The target is a PEP-CTERM protein-sorting domain-containing protein from Roseateles, possibly represented here by one domain. Its binding site spans strands and adjoining loops, where aromatic side chains lie among serines and charged, mostly acidic, residues.

Target sequence: MMFRKTTLALALGLASLAAQAASFNFNGQLDAGPLLGQSFSGQYSYADAALGGVGSESLSLTSFSLSFLGHNYGLADASLAPTADFQDGVFLGLSYQYASPTAQLNMTSGSFDASDAYLKYQPTSGIESSGAYAISAVPEPSSWALSLAGLLALGMLVRRRQA

The binder is a nanobody (VHH) with the starting sequence: EVQLVESGGGLVQAGGSLRLSCAASGFTFSDYAMGWYRQAPGKQRVVVASIADVGYTKYPDSVKGRFTISRDNAKNTVYLQMNSLKPEDTAVYYCAKIDKINGLSEKHWGQGTQVTVSS

A model of the two together, with the target as the first chain:
């Protein structure tokens, strides 16, 4: 009896630890330069538990993809390890850097929050283009985020039926 | 060597305006974000405006609508237009070059210019 309860508690604890990642989508359009109006989109993730919430923090991305002009950019394509950047727990944006013989692409985090975070595209021969992006949360693979979303949804359904 | 030289500070009455300038040299100005920070006596230096290399601007709520950052890449100069000044705006104002290093920003500072707002 006692070993069964201990085993269940350990299994629940291990499941909780395994579900500690944050995942997000982003999308934007270029608002300056020759490529004005072109769209870009992607996703990223980082280990949620790595965020301390105090001071400047740059958390390594555990996944990253960017789709822009029919090209796909990933973690392995980056010139430097890409990060999610924070100040006092507030998300500022992404740091991502890519270079090829034909162009450079940078994602740069914002100053106080992510509203001025941007993508810049600089052809080797030509004029740069740039644009900001919006973030949308994907339901985290974290069991905490899924549990909270489920409880909120159930709570709203119960309230509707009781009202 | 990175050099930032602020000017345009002084004494102004509440409700007045000042325009600060920061002349930059020793780096490719157009490649970097720039900022204006201020420090009141006994307080931490805090940001009051930022401008990205691509031109996006940001302001904390305390100055939003009153302060405007701009840059002139041909003159290697960043400006801060300060309107509707309040005594609480009294501080030393610093120009900053903002470097990103592995996602962490590092700042290079000027020597500052004093702004004093009297009632």
């Amino acid at each position: 009896m006692m070993f069964r309860k201990t085993t269940l508690a350990l299994a629940l604890g291990l499941a909780s630890l395994a579900a500690q990642a944050a995942s997000f989508n982003f999308n934007g359009q270029l608002d300056a330069g020759p490529l004005l109006g072109q769209s870009f989109s992607g996703q990223y993730s980082y280990a949620d538990a790595a965020l301390g919430g105090v001071g400047s923090e740059s958390l390594s991305l555990t996944s990253f993809s960017l789709s822009f002009l029919g090209h796909n950019y990933g973690l392995a394509d980056a010139s430097l390890a890409p990060t999610a950047d924070f100040q006092d727990g507030v998300f500022l944006g992404l740091s991502y850097q890519y270079a090829s013989p034909t162009a450079q692409l940078n994602m740069t985090s914002g100053s106080f929050d992510a509203s001025d975070a941007y993508l810049k595209y600089q052809p080797t021969s030509g004029i740069e283009s740039s644009g900001a992006y919006a973030i949308s949360a994907v339901p985290e693979p974290s069991s905490w985020a899924l549990s909270l979303a489920g409880l909120l949804a159930l709570g709203m359904l119960v309230r509707r039926r009781q009202a | 060597e990175v050099q930032l030289v602020e000017s345009g500070g002084g004494l102004v009455q509440a409700g007045g305006s000042l325009r600060l300038s920061c002349a930059a040299s020793g780096f490719t100005f157009s490649d970097y974000a720039m900022g204006w920070y201020r420090q009141a006596p006994g307080k931490q230096r805090v940001v009051v405006a930022s401008i990205a290399d691509v031109g996006y601007t940001k302001y904390p709520d305390s100055v939003k609508g009153r302060f405007t950052i701009s840059r002139d890449n041909a003159k290697n100069t960043v400006y801060l237009q300060m309107n509707s000044l309040k005594p609480e705006d009294t501080a030393v104002y610093y120009c900053a070059k903002i470097d990103k290093i592995n996602g962490l920003s590092e700042k290079h500072w000027g020597q500052g210019t004093q702004v004093t707002v009297s009632s």

Residues are numbered sequentially along each chain, not by an antibody scheme. All structures and binding effects are computed rather than measured, and may be mistaken.

Initially, the nanobody's second complementarity-determining region (CDR2) supplies most of the interface, with help from CDR3 and the framework. Each variant carries one binder substitution and is compared with the parent sequence, the best design at that point.

## Variant 1

The substitution is Y to R at position 56 in CDR2. The tyrosine lies against target D31, D116, Y118, G131 and A132, hydrogen bonding to D31 and the A132 backbone. Interaction with the target is predicted to be disfavored. Arginine forms a salt bridge with target D31 but loses the other contacts, suggesting that a charge pair cannot replace the ring's broad packing.

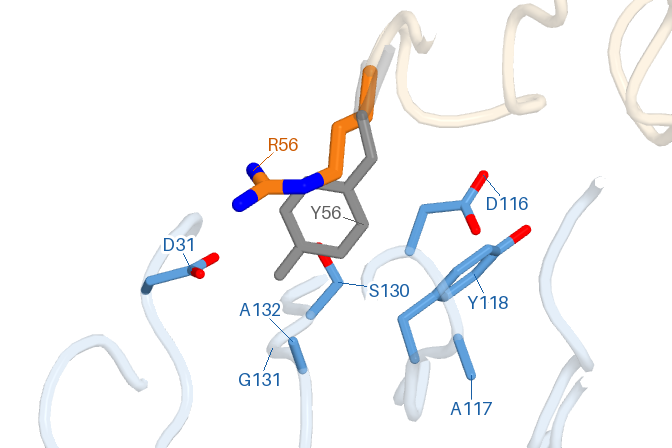
Y (gray) to R (orange) at binder position 56, with target residues including D31, Y118 and A132 in blue. In every panel, a dashed line is a polar contact in that particular model; the text follows the consensus of the predictions, so the two can differ.

## Variant 2

V to N at position 54 replaces a CDR2 valine that rests on target Y118, K120 and S130. This variant is predicted to be a much weaker binder than the parent sequence. No bound arrangement is modelled reliably; a polar amide may be a poor substitute for valine's nonpolar surface.

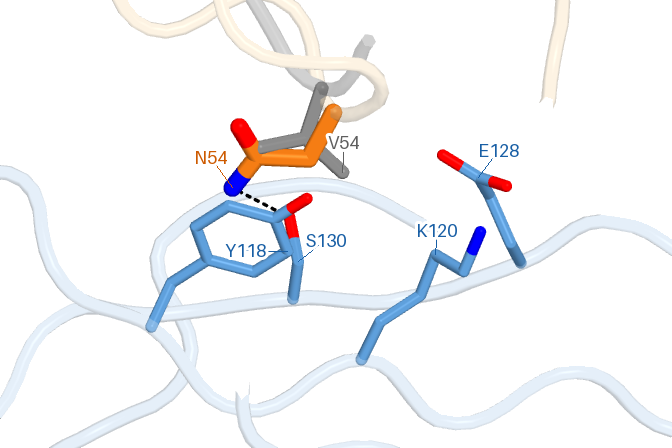
V to N at position 54, with target Y118, K120 and S130.

## Variant 3

A to F at position 33 alters a CDR1 residue with no consistent target contact. The substitution is predicted to favor binding and enters the parent sequence. Phenylalanine lies against target G110, S111 and Y118, probably filling space that alanine leaves empty. Elsewhere, binder K58 gains packing against target S115 and binder K100 a hydrogen bond to the target S109 backbone, while binder V54 parts from target K120.

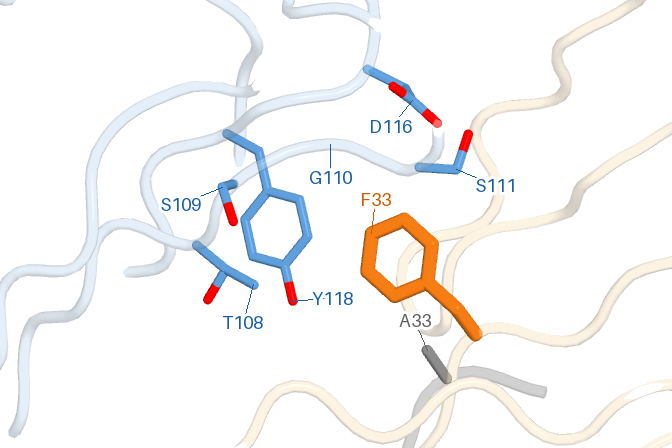
A to F at position 33, with target G110, S111 and Y118.

## Variant 4

Y to R at position 56 recurs with binder F33 present, replacing the ring that spans target D31, Y118 and A132. Predicted binding is impaired. Arginine pairs with target D31 and touches Y118, but lacks the backbone hydrogen bond to A132 and apparently covers this patch less well.

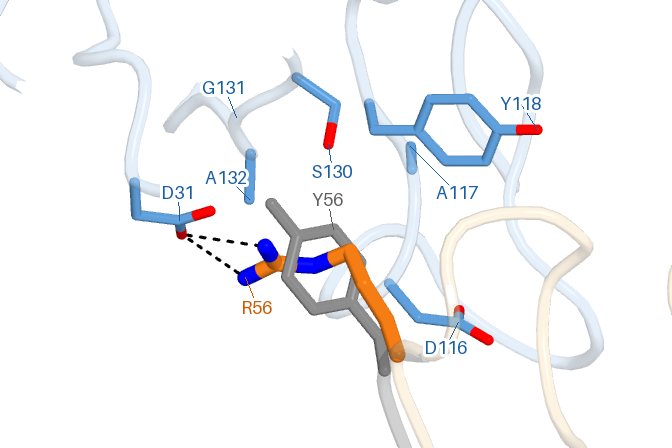
Y to R at position 56, with target D31, Y118 and A132.

## Variant 5

S to M at position 105 changes a CDR3 serine that only grazes target S56 and L92. Interaction is expected to be favored, and this variant becomes the parent sequence. Methionine reaches target S111, and its backbone hydrogen bonds to target S56. These gains seem to outweigh the loss of contacts from binder K100 to target T108 and from binder G103 to target S58.

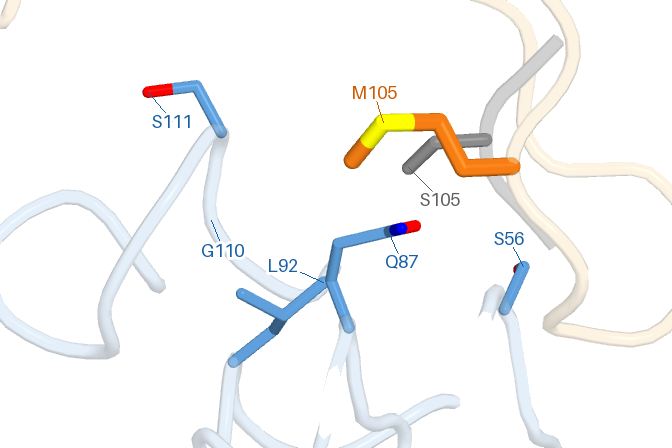
S to M at position 105, with target S56, L92 and S111.

## Variant 6

S to P at position 50 replaces a CDR2 serine hydrogen bonded to target S111. The variant is computed to be a far weaker binder, and its placement on the target is uncertain. Proline has no hydrogen bond donor and may also distort the local backbone.

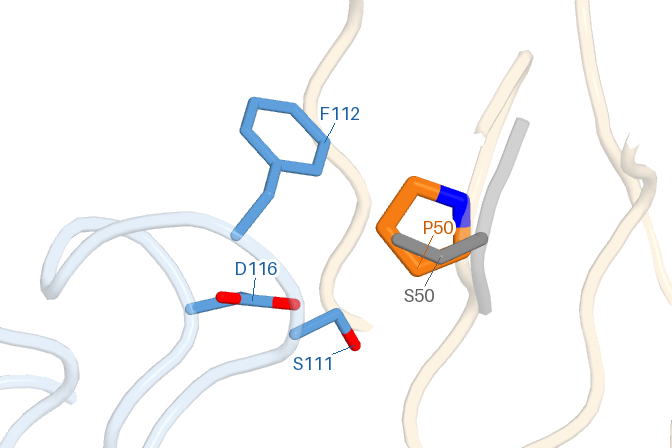
S to P at position 50, with target S111, F112 and D116.

## Variant 7

Y to N at position 56 puts a small amide where the ring contacts target D31, D116, Y118 and A132. Predicted binding is severely impaired, and no dependable complex emerges. Together with the arginine results, this suggests that polar groups alone cannot stand in for tyrosine.

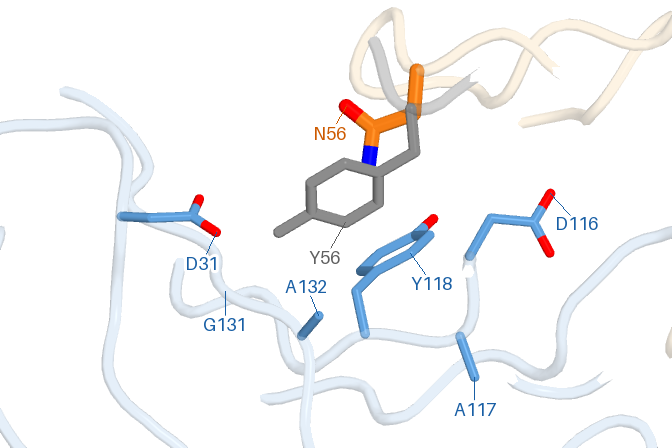
Y to N at position 56, with target D31, D116, Y118 and A132.

## Variant 8

K to E at position 58 reverses a CDR2 charge. The lysine lies along target F112, S115 and D116, forming a salt bridge with D113 and a hydrogen bond with S115. Interaction is predicted to be strongly disfavored. Glutamate keeps the hydrogen bond and similar packing, but sits close to the acidic target residues D113 and D116, which probably repel it.

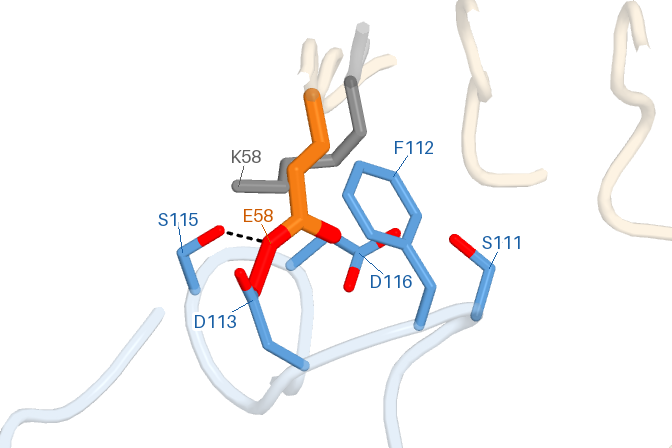
K to E at position 58, with target F112, D113, S115 and D116.

## Variant 9

A to V at position 52 enlarges a CDR2 residue that now only brushes target Y118. The variant is predicted to bind more weakly than the parent sequence. Valine contacts target D116 and Y118, and CDR1 and CDR3 also gain contacts, although binder D53 loses its packing against target Y118. Crowding is possible, but the contacts do not clearly explain the result.

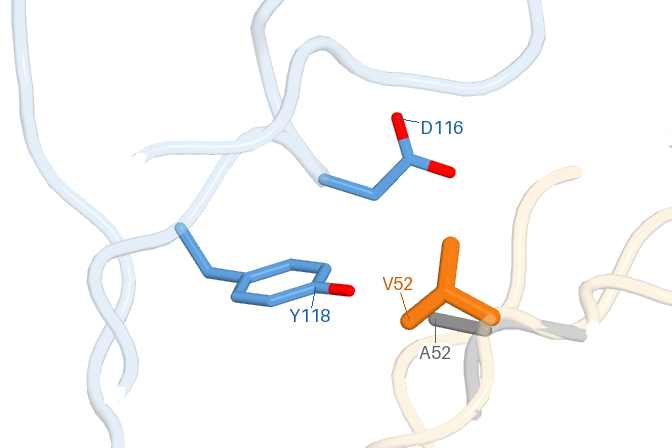
A to V at position 52, with target D116 and Y118.

## Variant 10

V to Q at position 54 introduces a longer, polar side chain where valine meets target Y118 and S130. The substitution is predicted to strongly disfavor binding. As with asparagine, the binding geometry is unresolved, consistent with a preference for a compact nonpolar residue.

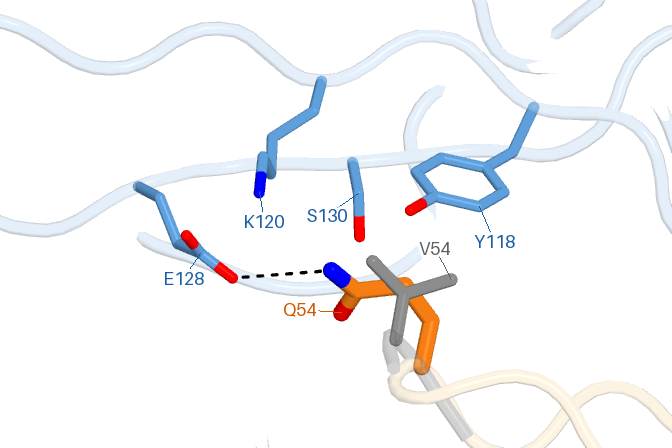
V to Q at position 54, with target Y118, E128 and S130.

## Variant 11

S to N at position 50 exchanges the serine hydrogen bonded to target S111 for a larger polar residue. Modelled binding is greatly impaired. Asparagine touches target S111 without that bond, while binder F33 loses contact with target S111 and binder L104 with target E57. As proline also fares poorly, serine's small size and hydroxyl probably both matter.

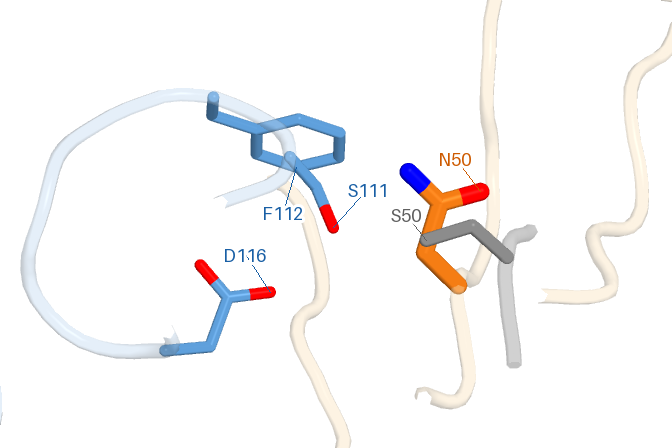
S to N at position 50, with target S111, F112 and D116.

## Variant 12

Y to R at position 56 is now made alongside binder F33 and M105, with the tyrosine still contacting target D31, D116, Y118 and A132. Interaction is expected to be strongly disfavored. Arginine forms a salt bridge with target D31, touches Y118 and G131, and hydrogen bonds to S130, while binder M105 loses its contact with target S111. Even these new polar bonds apparently fail to compensate for the ring.

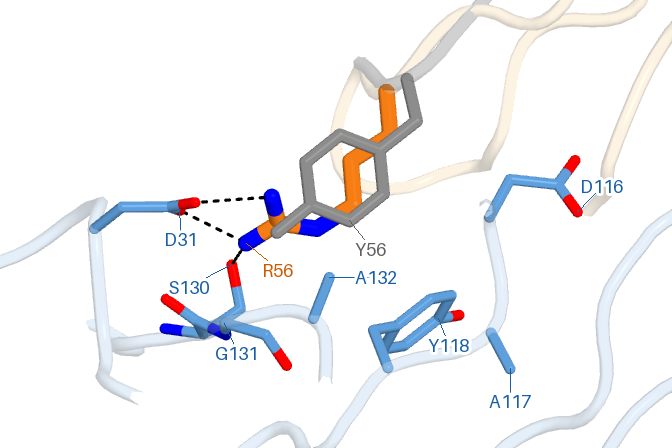
Y to R at position 56, with target D31, Y118, S130 and G131.

## Variant 13

D to L at position 53 replaces a CDR2 aspartate that rests against target Y118, hydrogen bonds to it and forms a salt bridge with target K120. The variant is predicted to be a much weaker binder. Leucine retains only the packing, implying that the polar interactions are what make aspartate valuable here.

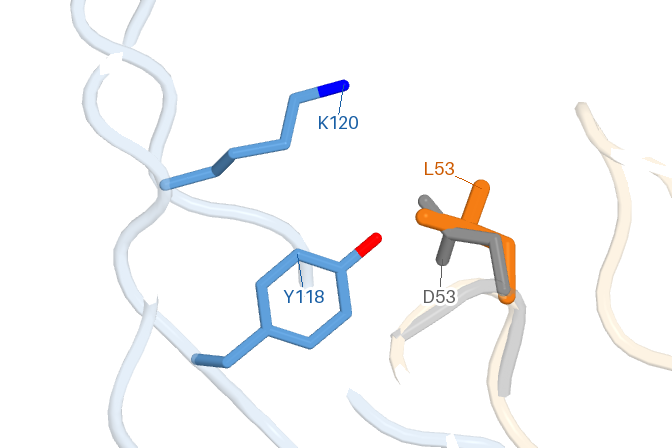
D to L at position 53, with target Y118 and K120.

## Variant 14

V to M at position 54 places a flexible nonpolar chain where valine touches target Y118 and S130. The substitution is computed to strongly disfavor binding, and the variant cannot be positioned with confidence. Hydrophobicity alone therefore seems insufficient; valine's short, branched shape may also count.

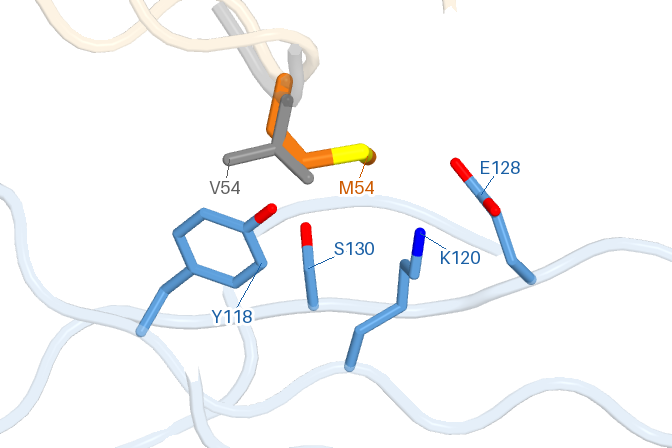
V to M at position 54, with target Y118, K120 and S130.

## Variant 15

V to F at position 54 exchanges the same valine, beside target Y118 and S130, for an aromatic residue. Predicted binding is sharply impaired, again without a reliable complex. All the replacements tried here are larger than valine, so limited room could explain the polar and nonpolar cases alike.

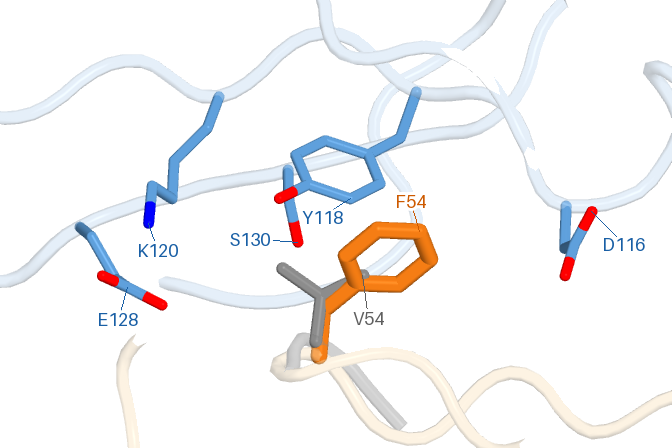
V to F at position 54, overlaid on the parent's pose, with target Y118, K120 and S130.

## Variant 16

K to N at position 58 replaces the lysine that pairs with target D113 and contacts F112, S115 and D116. Interaction is predicted to be favored, and the substitution joins the parent sequence. Asparagine hydrogen bonds to target D113 and S115 while staying against F112 and D116. Positive charge thus appears dispensable: a short neutral amide can engage this acidic loop without the repulsion expected for glutamate.

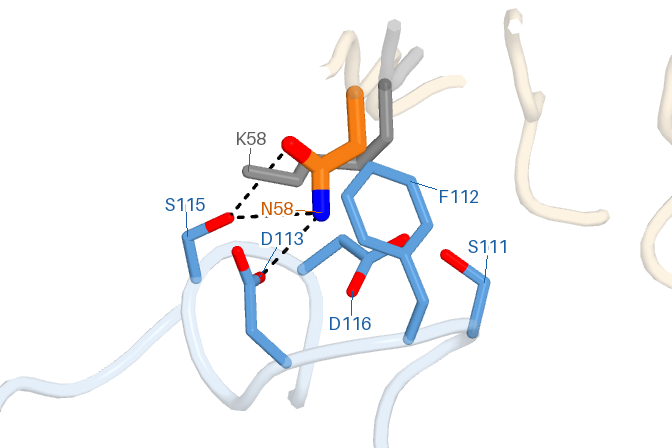
K to N at position 58, with target F112, D113, S115 and D116.

## Variant 17

F to A at position 33 restores the starting residue in place of the ring touching target G110, S111 and Y118. The variant is a weaker binder in the prediction. Alanine makes only marginal contact with target S111, and binder S50 loses its hydrogen bond to that residue. Despite some new CDR2 contacts, the result supports a space-filling role for phenylalanine, which is retained.

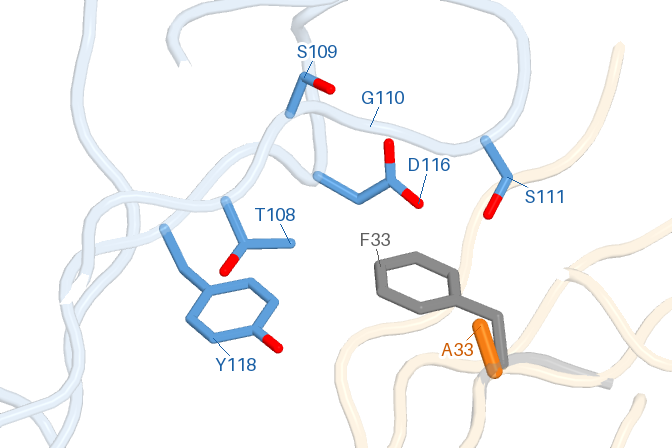
F to A at position 33, with target G110, S111 and Y118.

## Variant 18

Y to V at position 59 changes a CDR2 residue in glancing contact with target F112. The substitution is predicted to have a roughly neutral influence on binding and is not carried forward. Valine likewise only skims target F112, suggesting that this side chain contributes little to the interface.

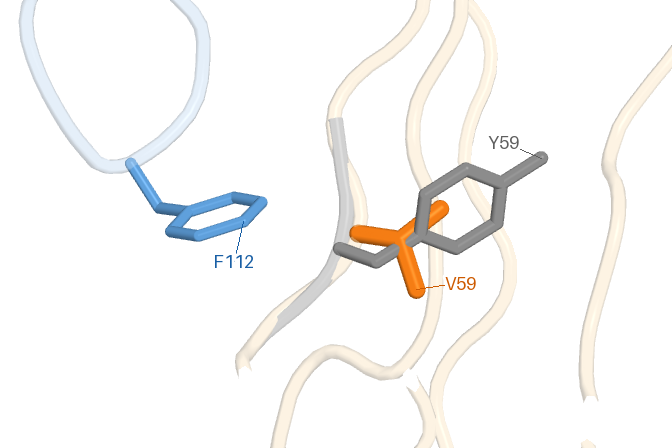
Y to V at position 59, with target F112.

## Final design

The best design overall combines A to F at position 33, K to N at position 58 and S to M at position 105. It is predicted to bind far better than the starting nanobody, and its interface is modelled with confidence.

Final sequence: EVQLVESGGGLVQAGGSLRLSCAASGFTFSDYFMGWYRQAPGKQRVVVASIADVGYTNYPDSVKGRFTISRDNAKNTVYLQMNSLKPEDTAVYYCAKIDKINGLMEKHWGQGTQVTVSS

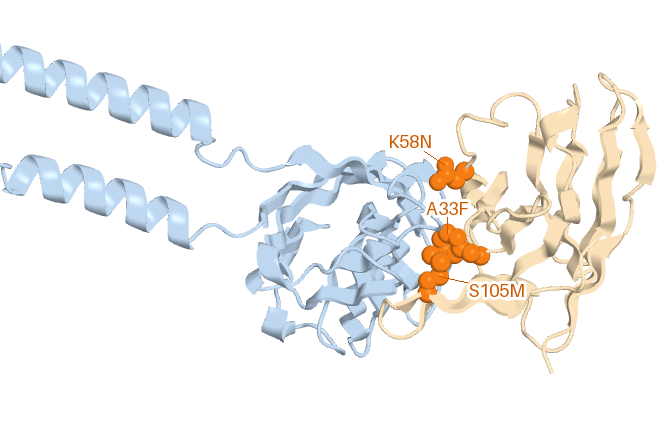
The final complex, with the target pale blue, the binder pale orange and the side chains that differ from the start as orange spheres.

## What the target favors

The predictions favor an interface built on CDR2. Around target Y118, they call for an acidic residue at binder position 53 to pair with target K120, a compact valine at binder position 54, and a tyrosine at binder position 56 that combines broad packing with hydrogen bonds to target D31 and A132. Along the target loop from S111 to D116, they prefer small neutral hydrogen bonding residues, binder S50 and N58, while framework V47 and P60 rest against target F112.

Added bulk is favored at binder positions 33 and 105, where an aromatic ring and a methionine both reach target S111. CDR3 extends the interface, with binder K100 bonding to target S109 and G110, and binder N102, L104 and M105 lining the target strand from S56 to S58.

On the binder, the predictions argue against negative charge at position 58, larger residues at positions 50, 52 and 54, proline at position 50, a nonpolar replacement for D53, and trading the Y56 ring for arginine or asparagine.